# Tuning a helical minibinder against UPF0235 protein KA112_00265

The binder covers a set of beta strands and neighbouring loops on the bacterial UPF0235 protein KA112_00265, a surface that mixes arginines with small polar and hydrophobic side chains. Every structure and outcome here reflects a computer prediction, not a lab measurement.

Target sequence: MMLLIVHLTPKASANKIEGWTLNAEGQKVLRVRVTAVPENGKANEALIKLLSKTFHLAKSKIVLIRGETSRIKHFKVDADLTKIIQTTLKE

Starting binder: MSESEKIEELIEEINFEFGQIMERLYKRYLLEKNKGLSEFARRLYRKFEAYYDAQNNEELGKEVIELWKEFKKLAKEEEEKEEKKQ

Predicted starting complex, target first:
Amino acid sequence: MMLLIVHLTPKASANKIEGWTLNAEGQKVLRVRVTAVPENGKANEALIKLLSKTFHLAKSKIVLIRGETSRIKHFKVDADLTKIIQTTLKE
Amino acid sequence: MSESEKIEELIEEINFEFGQIMERLYKRYLLEKNKGLSEFARRLYRKFEAYYDAQNNEELGKEVIELWKEFKKLAKEEEEKEEKKQ
Repeated sequence: MMLLIVHLTPKASANKIEGWTLNAEGQKVLRVRVTAVPENGKANEALIKLLSKTFHLAKSKIVLIRGETSRIKHFKVDADLTKIIQTTLKE
Repeated sequence: MSESEKIEELIEEINFEFGQIMERLYKRYLLEKNKGLSEFARRLYRKFEAYYDAQNNEELGKEVIELWKEFKKLAKEEEEKEEKKQ
């Protein structure tokens, strides 16, 4: 199980993984945009779908553990993200 | 556009720029040299989290903007000191 921290921007012009940045503790944060509105969990659903597709993981392996209603979200991911992080480093 | 919406847009710009600054500071080991700057970065980030957790509370948003002004100044000063050494 690995921790994935996401900064989600809802109501964006496209669904897109923008790349990695750092928080104040030096932890990597994945910046993601989705077109879905934030209401009624729609943005969260779109985010999980995009992460599932990008990382080739079943949605059940991507569990939101913090930030249900916040743009800053923490997920537990049942996968080794080290290789995925290396392949999704910003261009 | 409402005051709250203007604050929301500004905070997204600030958050993006904050991340870019943090990458530069970590790459150059400047946070290890300047614990006050590191503490300010943590205060600012915790305020981002509080703002988002409180459904974009306007007062918390104004607090983010105030902390950002000081953080940006301190970060710029530290980076300029490092450039002068080189």

The binder has 86 residues in three helices, and the first two face the target. Each step makes replacements in the parent sequence, meaning the best design so far, and is judged against it. Replacements are always in the binder and carry forward only where stated.

## Step 1

In helix 1, glutamate 12 goes to serine and methionine 22 to glycine; in helix 2, arginine 42 goes to histidine and tyrosine 52 to isoleucine. Glu12 binds target His7 and Arg71, Met22 and Arg42 rest on target Ala24 and Glu25 respectively, and Tyr52 lies against target His7, Arg71 and Ile72.

The predicted outcome is a large loss of affinity, with no dependable placement on the target. Shrinking side chains at both ends of the interface probably removes too much contact.

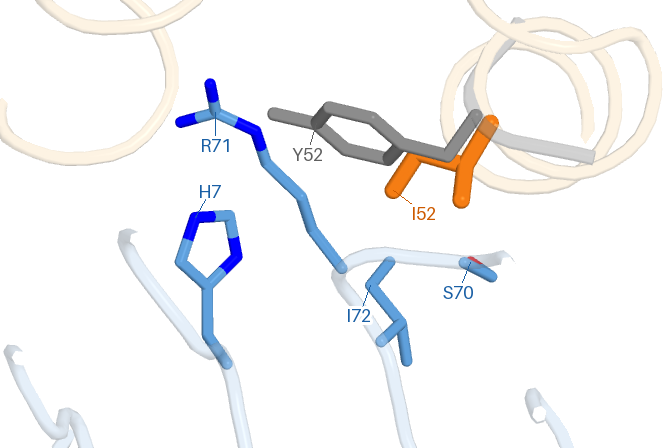
Tyrosine 52 to isoleucine, laid onto the parent's pose near target His7, Arg71 and Ile72, with the old side chain gray, the new one orange and target residues blue. Only one of the repeated predictions is pictured each time, with dashes for its possible hydrogen bonds; a bond that most other predictions lack is treated as absent in the text.

## Step 2

Glutamate 8, glutamate 12 and tyrosine 52 each go to arginine, and glutamate 23 to isoleucine. The first three all contact target Arg71, the glutamates through salt bridges, while Glu23 leans on target Leu22.

This variant is thought to be far less able to bind, and its position is uncertain. Three new positive charges around an arginine make repulsion a likely cause.

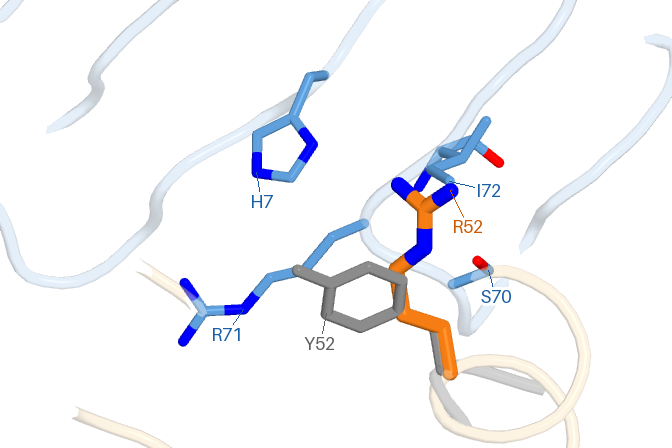
Tyrosine 52 to arginine, overlaid on the parent's pose beside target His7, Arg71 and Ile72.

## Step 3

Glutamine 20 goes to leucine, glutamate 23 to alanine, glutamate 49 to leucine and aspartate 53 to glutamate. Gln20 grazes target Thr21 and Glu23 meets target Leu22. On helix 2, Glu49 pairs with target Arg66 and Asp53 hydrogen-bonds to target Ser70.

The computed call is binding greatly weakened relative to the parent sequence. No clear arrangement emerges. Losing the Glu49 charge may matter, but four simultaneous changes leave that open.

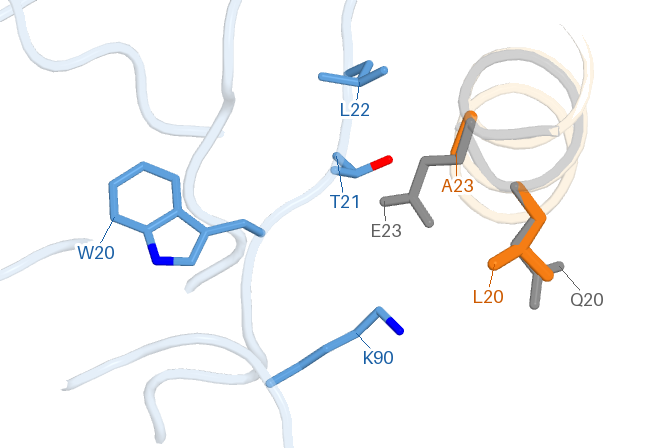
Glutamate 23 to alanine and glutamine 20 to leucine, overlaid on the parent's pose near target Trp20, Thr21 and Leu22.

## Step 4

Glutamate 12 and glutamate 49 both go to aspartate, glutamate 23 to phenylalanine and arginine 42 to tyrosine. The first two form salt bridges with target Arg71 and Arg66; the others touch target Leu22 and Glu25.

For this binder, the set is predicted to hinder binding severely, leaving no reliable complex. Aspartate keeps the charge but is one carbon shorter, so it may fall short of the arginines. The new rings could also be responsible.

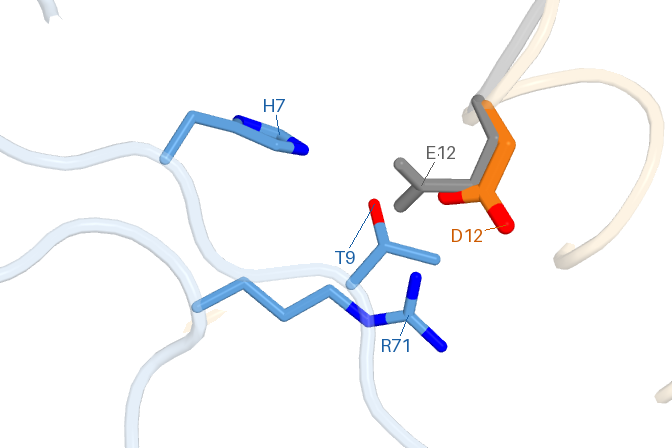
Glutamate 12 to aspartate, overlaid on the parent's pose near target His7, Thr9 and Arg71.

## Step 5

The single replacement is glutamate 23 to glycine, where helix 1 rests on target Leu22.

It is expected to spare affinity, and the parent sequence stays. Gly23 hardly reaches that leucine, but binder Met22 now packs against it, which may compensate. The Glu23 side chain looks dispensable here.

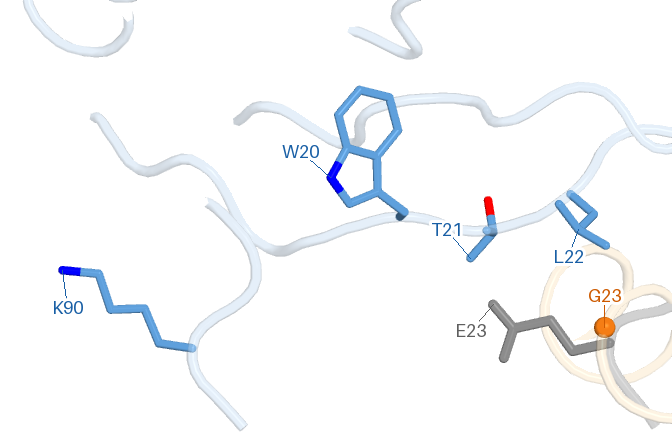
Glutamate 23 to glycine near target Trp20, Thr21 and Leu22.

## Step 6

Glutamate 49 goes to arginine, at the helix 2 position that forms a salt bridge with target Arg66.

Against the target, this form is predicted to perform far worse than the parent sequence, with no settled binding geometry. The likely reason is that an attractive pair becomes two neighbouring positive charges.

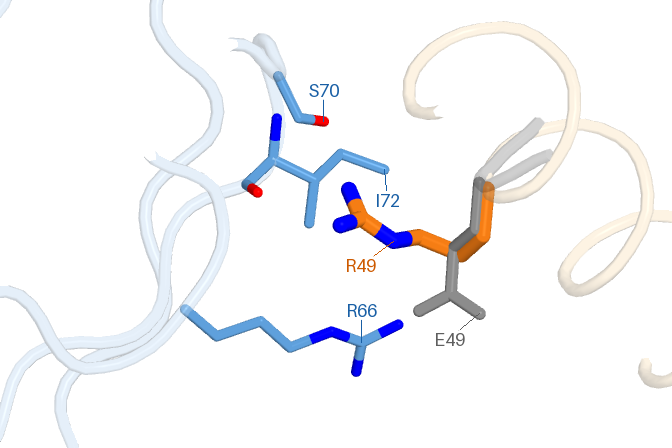
Glutamate 49 to arginine, overlaid on the parent's pose near target Arg66, Ser70 and Ile72.

## Step 7

Glutamate 12 goes to aspartate, phenylalanine 16 to tyrosine, tyrosine 26 to valine and tyrosine 52 to aspartate. Glu12 and Tyr52 both contact target His7 and Arg71, and Phe16 lies on target Arg31. Tyr26 packs against target Leu22 and Gly26 and hydrogen-bonds to the backbone of target Ala24 and Gly26.

The prediction is a large drop in affinity, with no trustworthy placement. Removing both tyrosines plausibly costs broad packing surfaces, and valine has no hydroxyl to offer the backbone.

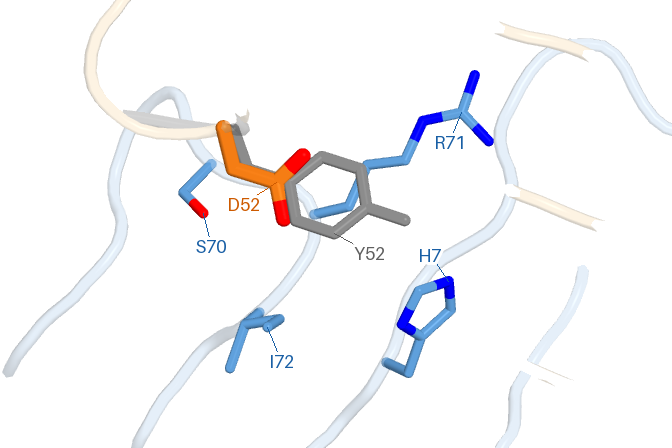
Tyrosine 52 to aspartate, overlaid on the parent's pose beside target His7, Arg71 and Ile72.

## Step 8

Serine 4 goes to alanine near the start of helix 1, where it has no lasting contact with the target.

The variant is predicted to be better able to bind and becomes the parent sequence. Ala4 also stays clear of the target, so contacts do not explain the gain. Alanine's stronger preference for helices might.

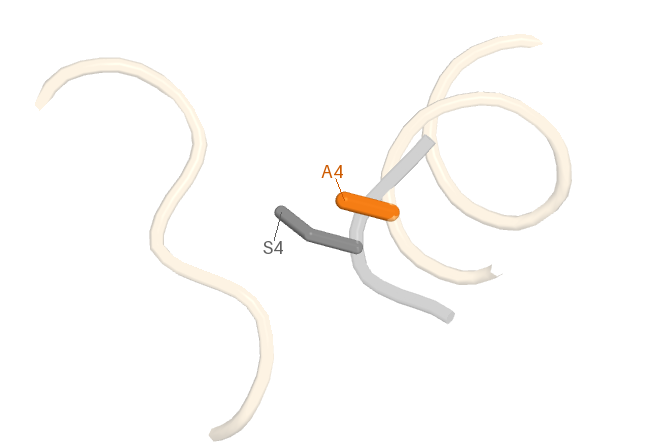
Serine 4 to alanine, with no target residue close enough to draw.

## Step 9

Asparagine 15 goes to phenylalanine, asparagine 56 to leucine and glutamate 83 to alanine. Asn15, in helix 1, hydrogen-bonds to target His7 and Arg31. Asn56, in a loop, brushes target Arg71, and Glu83 in helix 3 is away from the interface.

The computed call is improved binding, and all three carry forward. Phe15 spreads over target His7, Thr21, Val29 and Ile72, while Leu56 packs against target Arg71. Binder Glu12 moves its hydrogen bond from target His7 to Thr9. Covering that partly hydrophobic strand surface with a ring probably outweighs the lost hydrogen bonds, though this step cannot apportion credit.

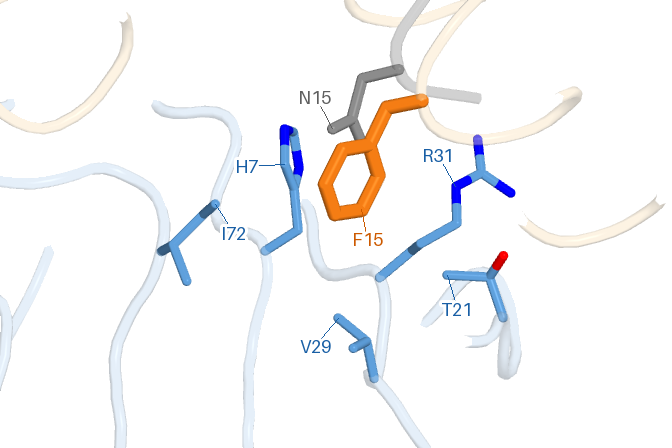
Asparagine 15 to phenylalanine among target His7, Thr21, Val29, Arg31 and Ile72.

## Step 10

Phenylalanine 15 goes to leucine, arginine 42 to isoleucine and glutamine 55 to tyrosine. Phe15 covers the strand patch just described, Arg42 packs on target Ala24 and pairs with target Glu25, and loop residue Gln55 hydrogen-bonds to the backbone of target Thr69.

Together they are predicted to hinder binding greatly. Leu15 retains only target His7, Ile42 merely skims target Ala24, and Tyr55 finds no steady partner. Lost packing, charge pairing and hydrogen bonding could each contribute.

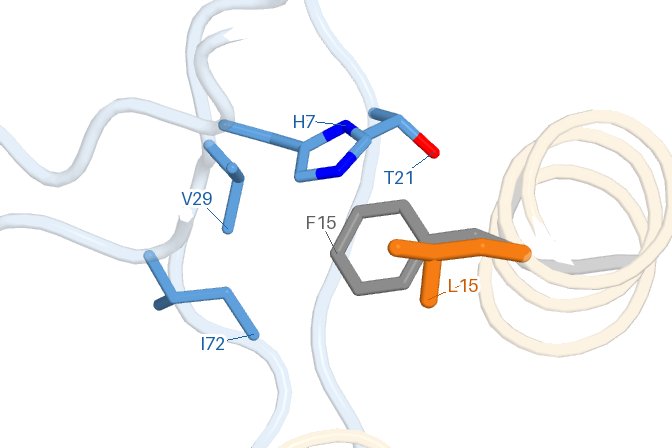
Phenylalanine 15 to leucine near target His7, Thr21, Val29 and Ile72.

## Step 11

Isoleucine 11 goes to valine, glutamine 20 to glutamate, lysine 35 to proline and aspartate 53 to glutamate. Ile11 and Lys35 make no lasting target contact, Gln20 grazes target Thr21, and Asp53 hydrogen-bonds to target Ser70.

These replacements are expected to boost affinity, and all four join the parent sequence. Direct contacts do not explain it: Val11 and Pro35 stay off the target, Glu20 remains marginal, and Glu53 loses the hydrogen bond. A small repositioning may help, since binder Phe16 gains packing on target His7 and Thr21, although binder Glu12 and Leu56 loosen their hold on target Arg71.

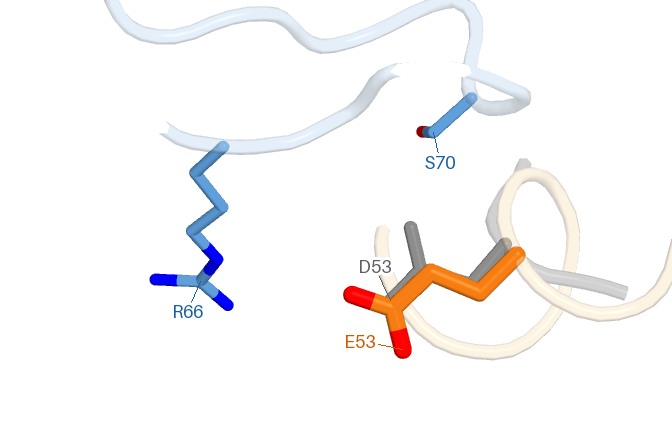
Aspartate 53 to glutamate near target Arg66 and Ser70.

## Step 12

Glutamate 12 goes to arginine, phenylalanine 15 to serine and glutamate 49 to tyrosine. In this parent, Glu12 contacts target His7 and Thr9 and forms salt bridges with target Arg31 and Arg33. Phe15 covers target His7, Val29 and Ile72, while Glu49 only brushes that isoleucine.

This form is predicted to perform far worse than the parent sequence and cannot be placed with confidence. A positive charge facing two arginines, next to an uncovered hydrophobic patch, is a plausible explanation.

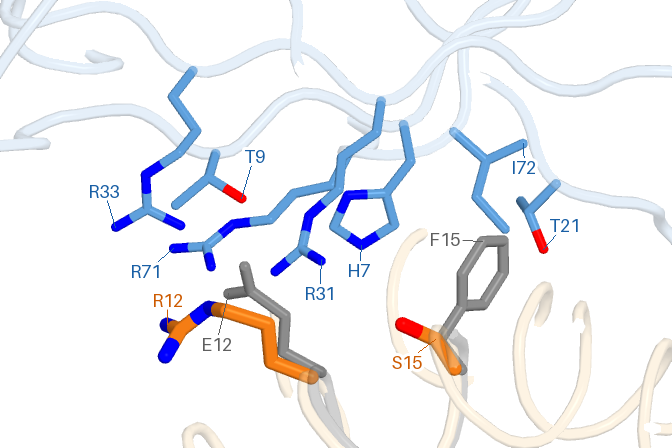
Glutamate 12 to arginine and phenylalanine 15 to serine, overlaid on the parent's pose near target His7, Arg31, Arg33 and Ile72.

## Step 13

Phenylalanine 15 goes to glycine, glutamate 20 to lysine and glutamate 53 to proline. Phe15 sits on target His7, Val29 and Ile72; the two glutamates lightly touch target Thr21 and Ser70.

The predicted result is a large loss of affinity. Gly15 scarcely reaches target Thr21, Lys20 has no steady contact, and Pro53 meets target Pro10. Binder Glu12 takes up the salt bridge to target Arg71 as binder Glu8 loses it. The missing ring probably hurts, and glycine and proline may also unsettle their helices.

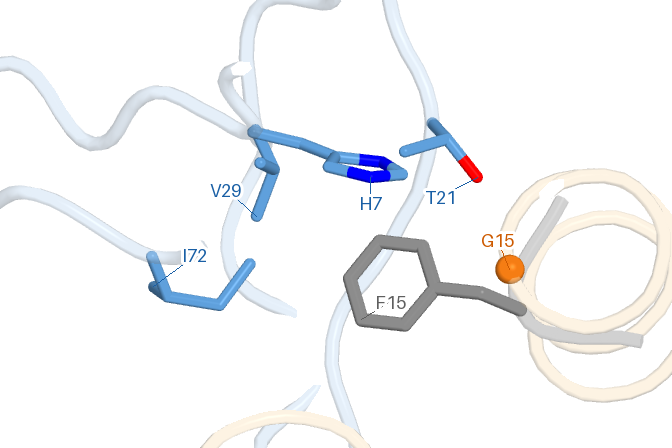
Phenylalanine 15 to glycine near target His7, Thr21, Val29 and Ile72.

## Step 14

Phenylalanine 16 goes to valine, leucine 31 to proline and glutamate 78 to tyrosine. Only Phe16 has steady contacts, with target His7, Thr21 and Arg31.

The variant is thought to be about as able to bind as the parent sequence, which stays. Val16 keeps just target Arg31, and the other two remain off the interface. Binder Glu12 shifts toward target Arg71 and binder Tyr26 regains target Leu22, perhaps offsetting the loss. A ring at position 16 appears optional in this combination.

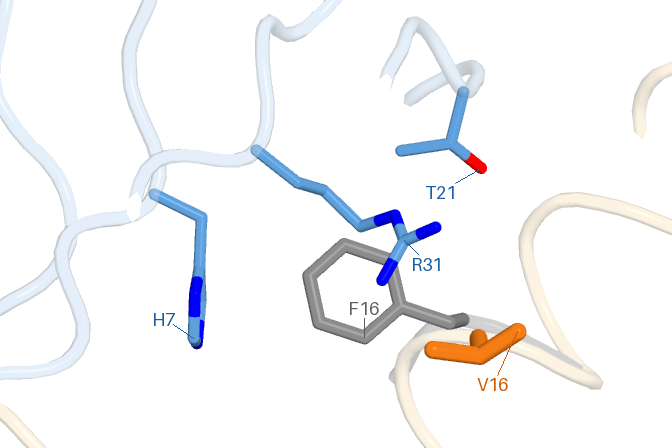
Phenylalanine 16 to valine near target His7, Thr21 and Arg31.

## Step 15

Glutamate 8 and glycine 19 both go to arginine, and tyrosine 26 to lysine. Glu8 pairs with target Arg71, Gly19 lies just within reach of target Thr21 and Leu22, and Tyr26 hydrogen-bonds to the target backbone from Ala24 to Gly26.

The computed call is sharply weakened binding, with no convincing docked arrangement. Charge reversal at position 8, crowding at 19 and loss of the tyrosine are all possible causes.

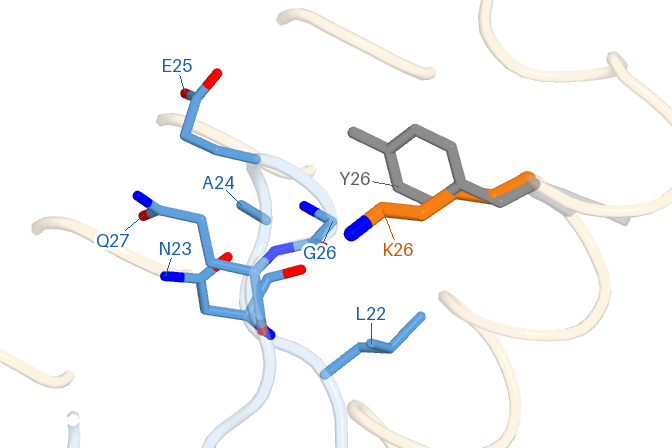
Tyrosine 26 to lysine, overlaid on the parent's pose beside target Ala24, Glu25 and Gly26.

## Step 16

Glutamate 20 goes to leucine, tyrosine 26 to glutamine, glutamate 53 to threonine and leucine 56 to glutamate. Tyr26 grips the target's Ala24 to Gly26 turn, while the others only skim target Thr21, Ser70 and Arg71 respectively.

For this binder, the combination is predicted to hinder binding strongly. Thr53 gains a hydrogen bond to target Ser70 and Glu56 a salt bridge with target Arg71, while Leu20 stays marginal. However, Gln26 loses the backbone hydrogen bonds, and binder Phe16 slips off target His7 and Thr21. The new polar contacts apparently cannot make up for those losses.

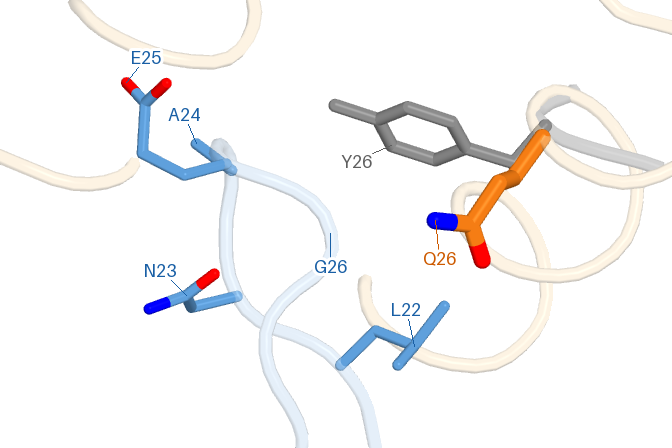
Tyrosine 26 to glutamine near target Leu22, Ala24, Glu25 and Gly26.

## Step 17

Glutamate 8 goes to tryptophan. This helix 1 glutamate both packs against target Arg71 and forms a salt bridge with it.

The replacement is expected to compromise affinity. Trp8 still lies against the arginine but cannot pair with its charge, and binder Glu12 picks up a salt bridge there. Packing alone seems a poorer match than an acid at this position.

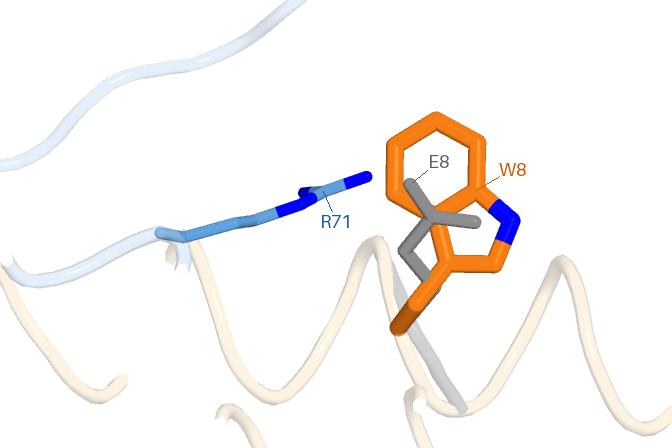
Glutamate 8 to tryptophan beside target Arg71.

## Step 18

Phenylalanine 15 goes to methionine, at the position covering target His7, Val29 and Ile72.

Against the target, this form is predicted to perform worse than the parent sequence. Met15 keeps only target His7, and binder Glu12 trades its salt bridge with target Arg33 for one with Arg71. This isolated change suggests that hydrophobicity is not enough: a broad, rigid ring spans the patch better than a flexible chain, consistent with the leucine in step 10.

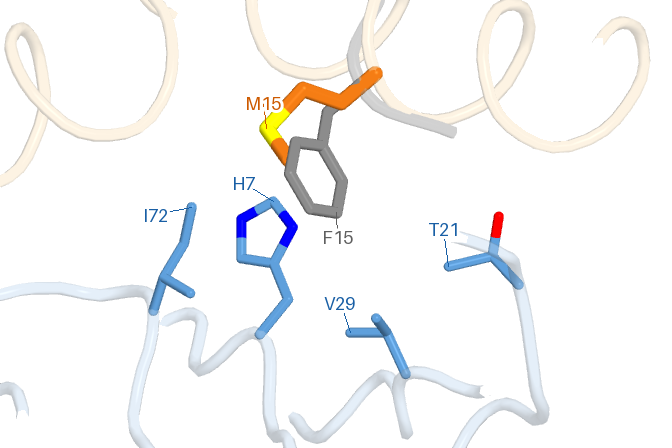
Phenylalanine 15 to methionine near target His7, Thr21, Val29 and Ile72.

## What the predictions favor

The best design comes from step 11 and includes the replacements from steps 8 and 9. Its modelled interface is confident, and it is predicted to bind far better than the starting binder.

Final binder: MSEAEKIEELVEEIFFEFGEIMERLYKRYLLEKNPGLSEFARRLYRKFEAYYEAQLNEELGKEVIELWKEFKKLAKEEEEKEAKKQ

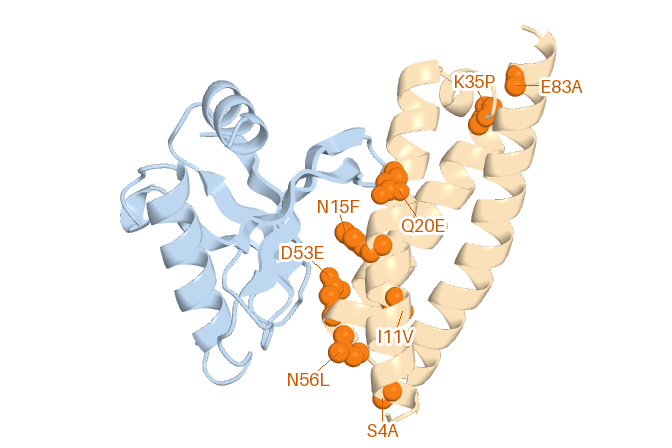
The final complex, with the target pale blue, the binder pale orange and side chains that differ from the start as orange spheres.

The predictions favor an aromatic centre flanked by acids. Binder Phe15 covers target His7, Val29 and Ile72, and Tyr52 adds packing and a hydrogen bond to target His7. Binder Glu8 pairs with target Arg71, and Glu12 with target Arg31 and Arg33. At the other end, binder Tyr26 hydrogen-bonds to the backbone of the target's Ala24 to Gly26 turn, supported by packing from binder Phe18, Met22, Arg42 and Tyr45.

Single replacements back phenylalanine at 15 and glutamate at 8. The case for Glu12 and for tyrosines 26 and 52 rests on combined changes, and Phe18 and Tyr45 are never varied. Binder positions 16 and 23 appear more tolerant.

The predictions argue against placing arginine opposite the target's arginines, most clearly at binder position 49 in the starting design, and against trading the rings at 15, 26 or 52 for smaller or more flexible side chains.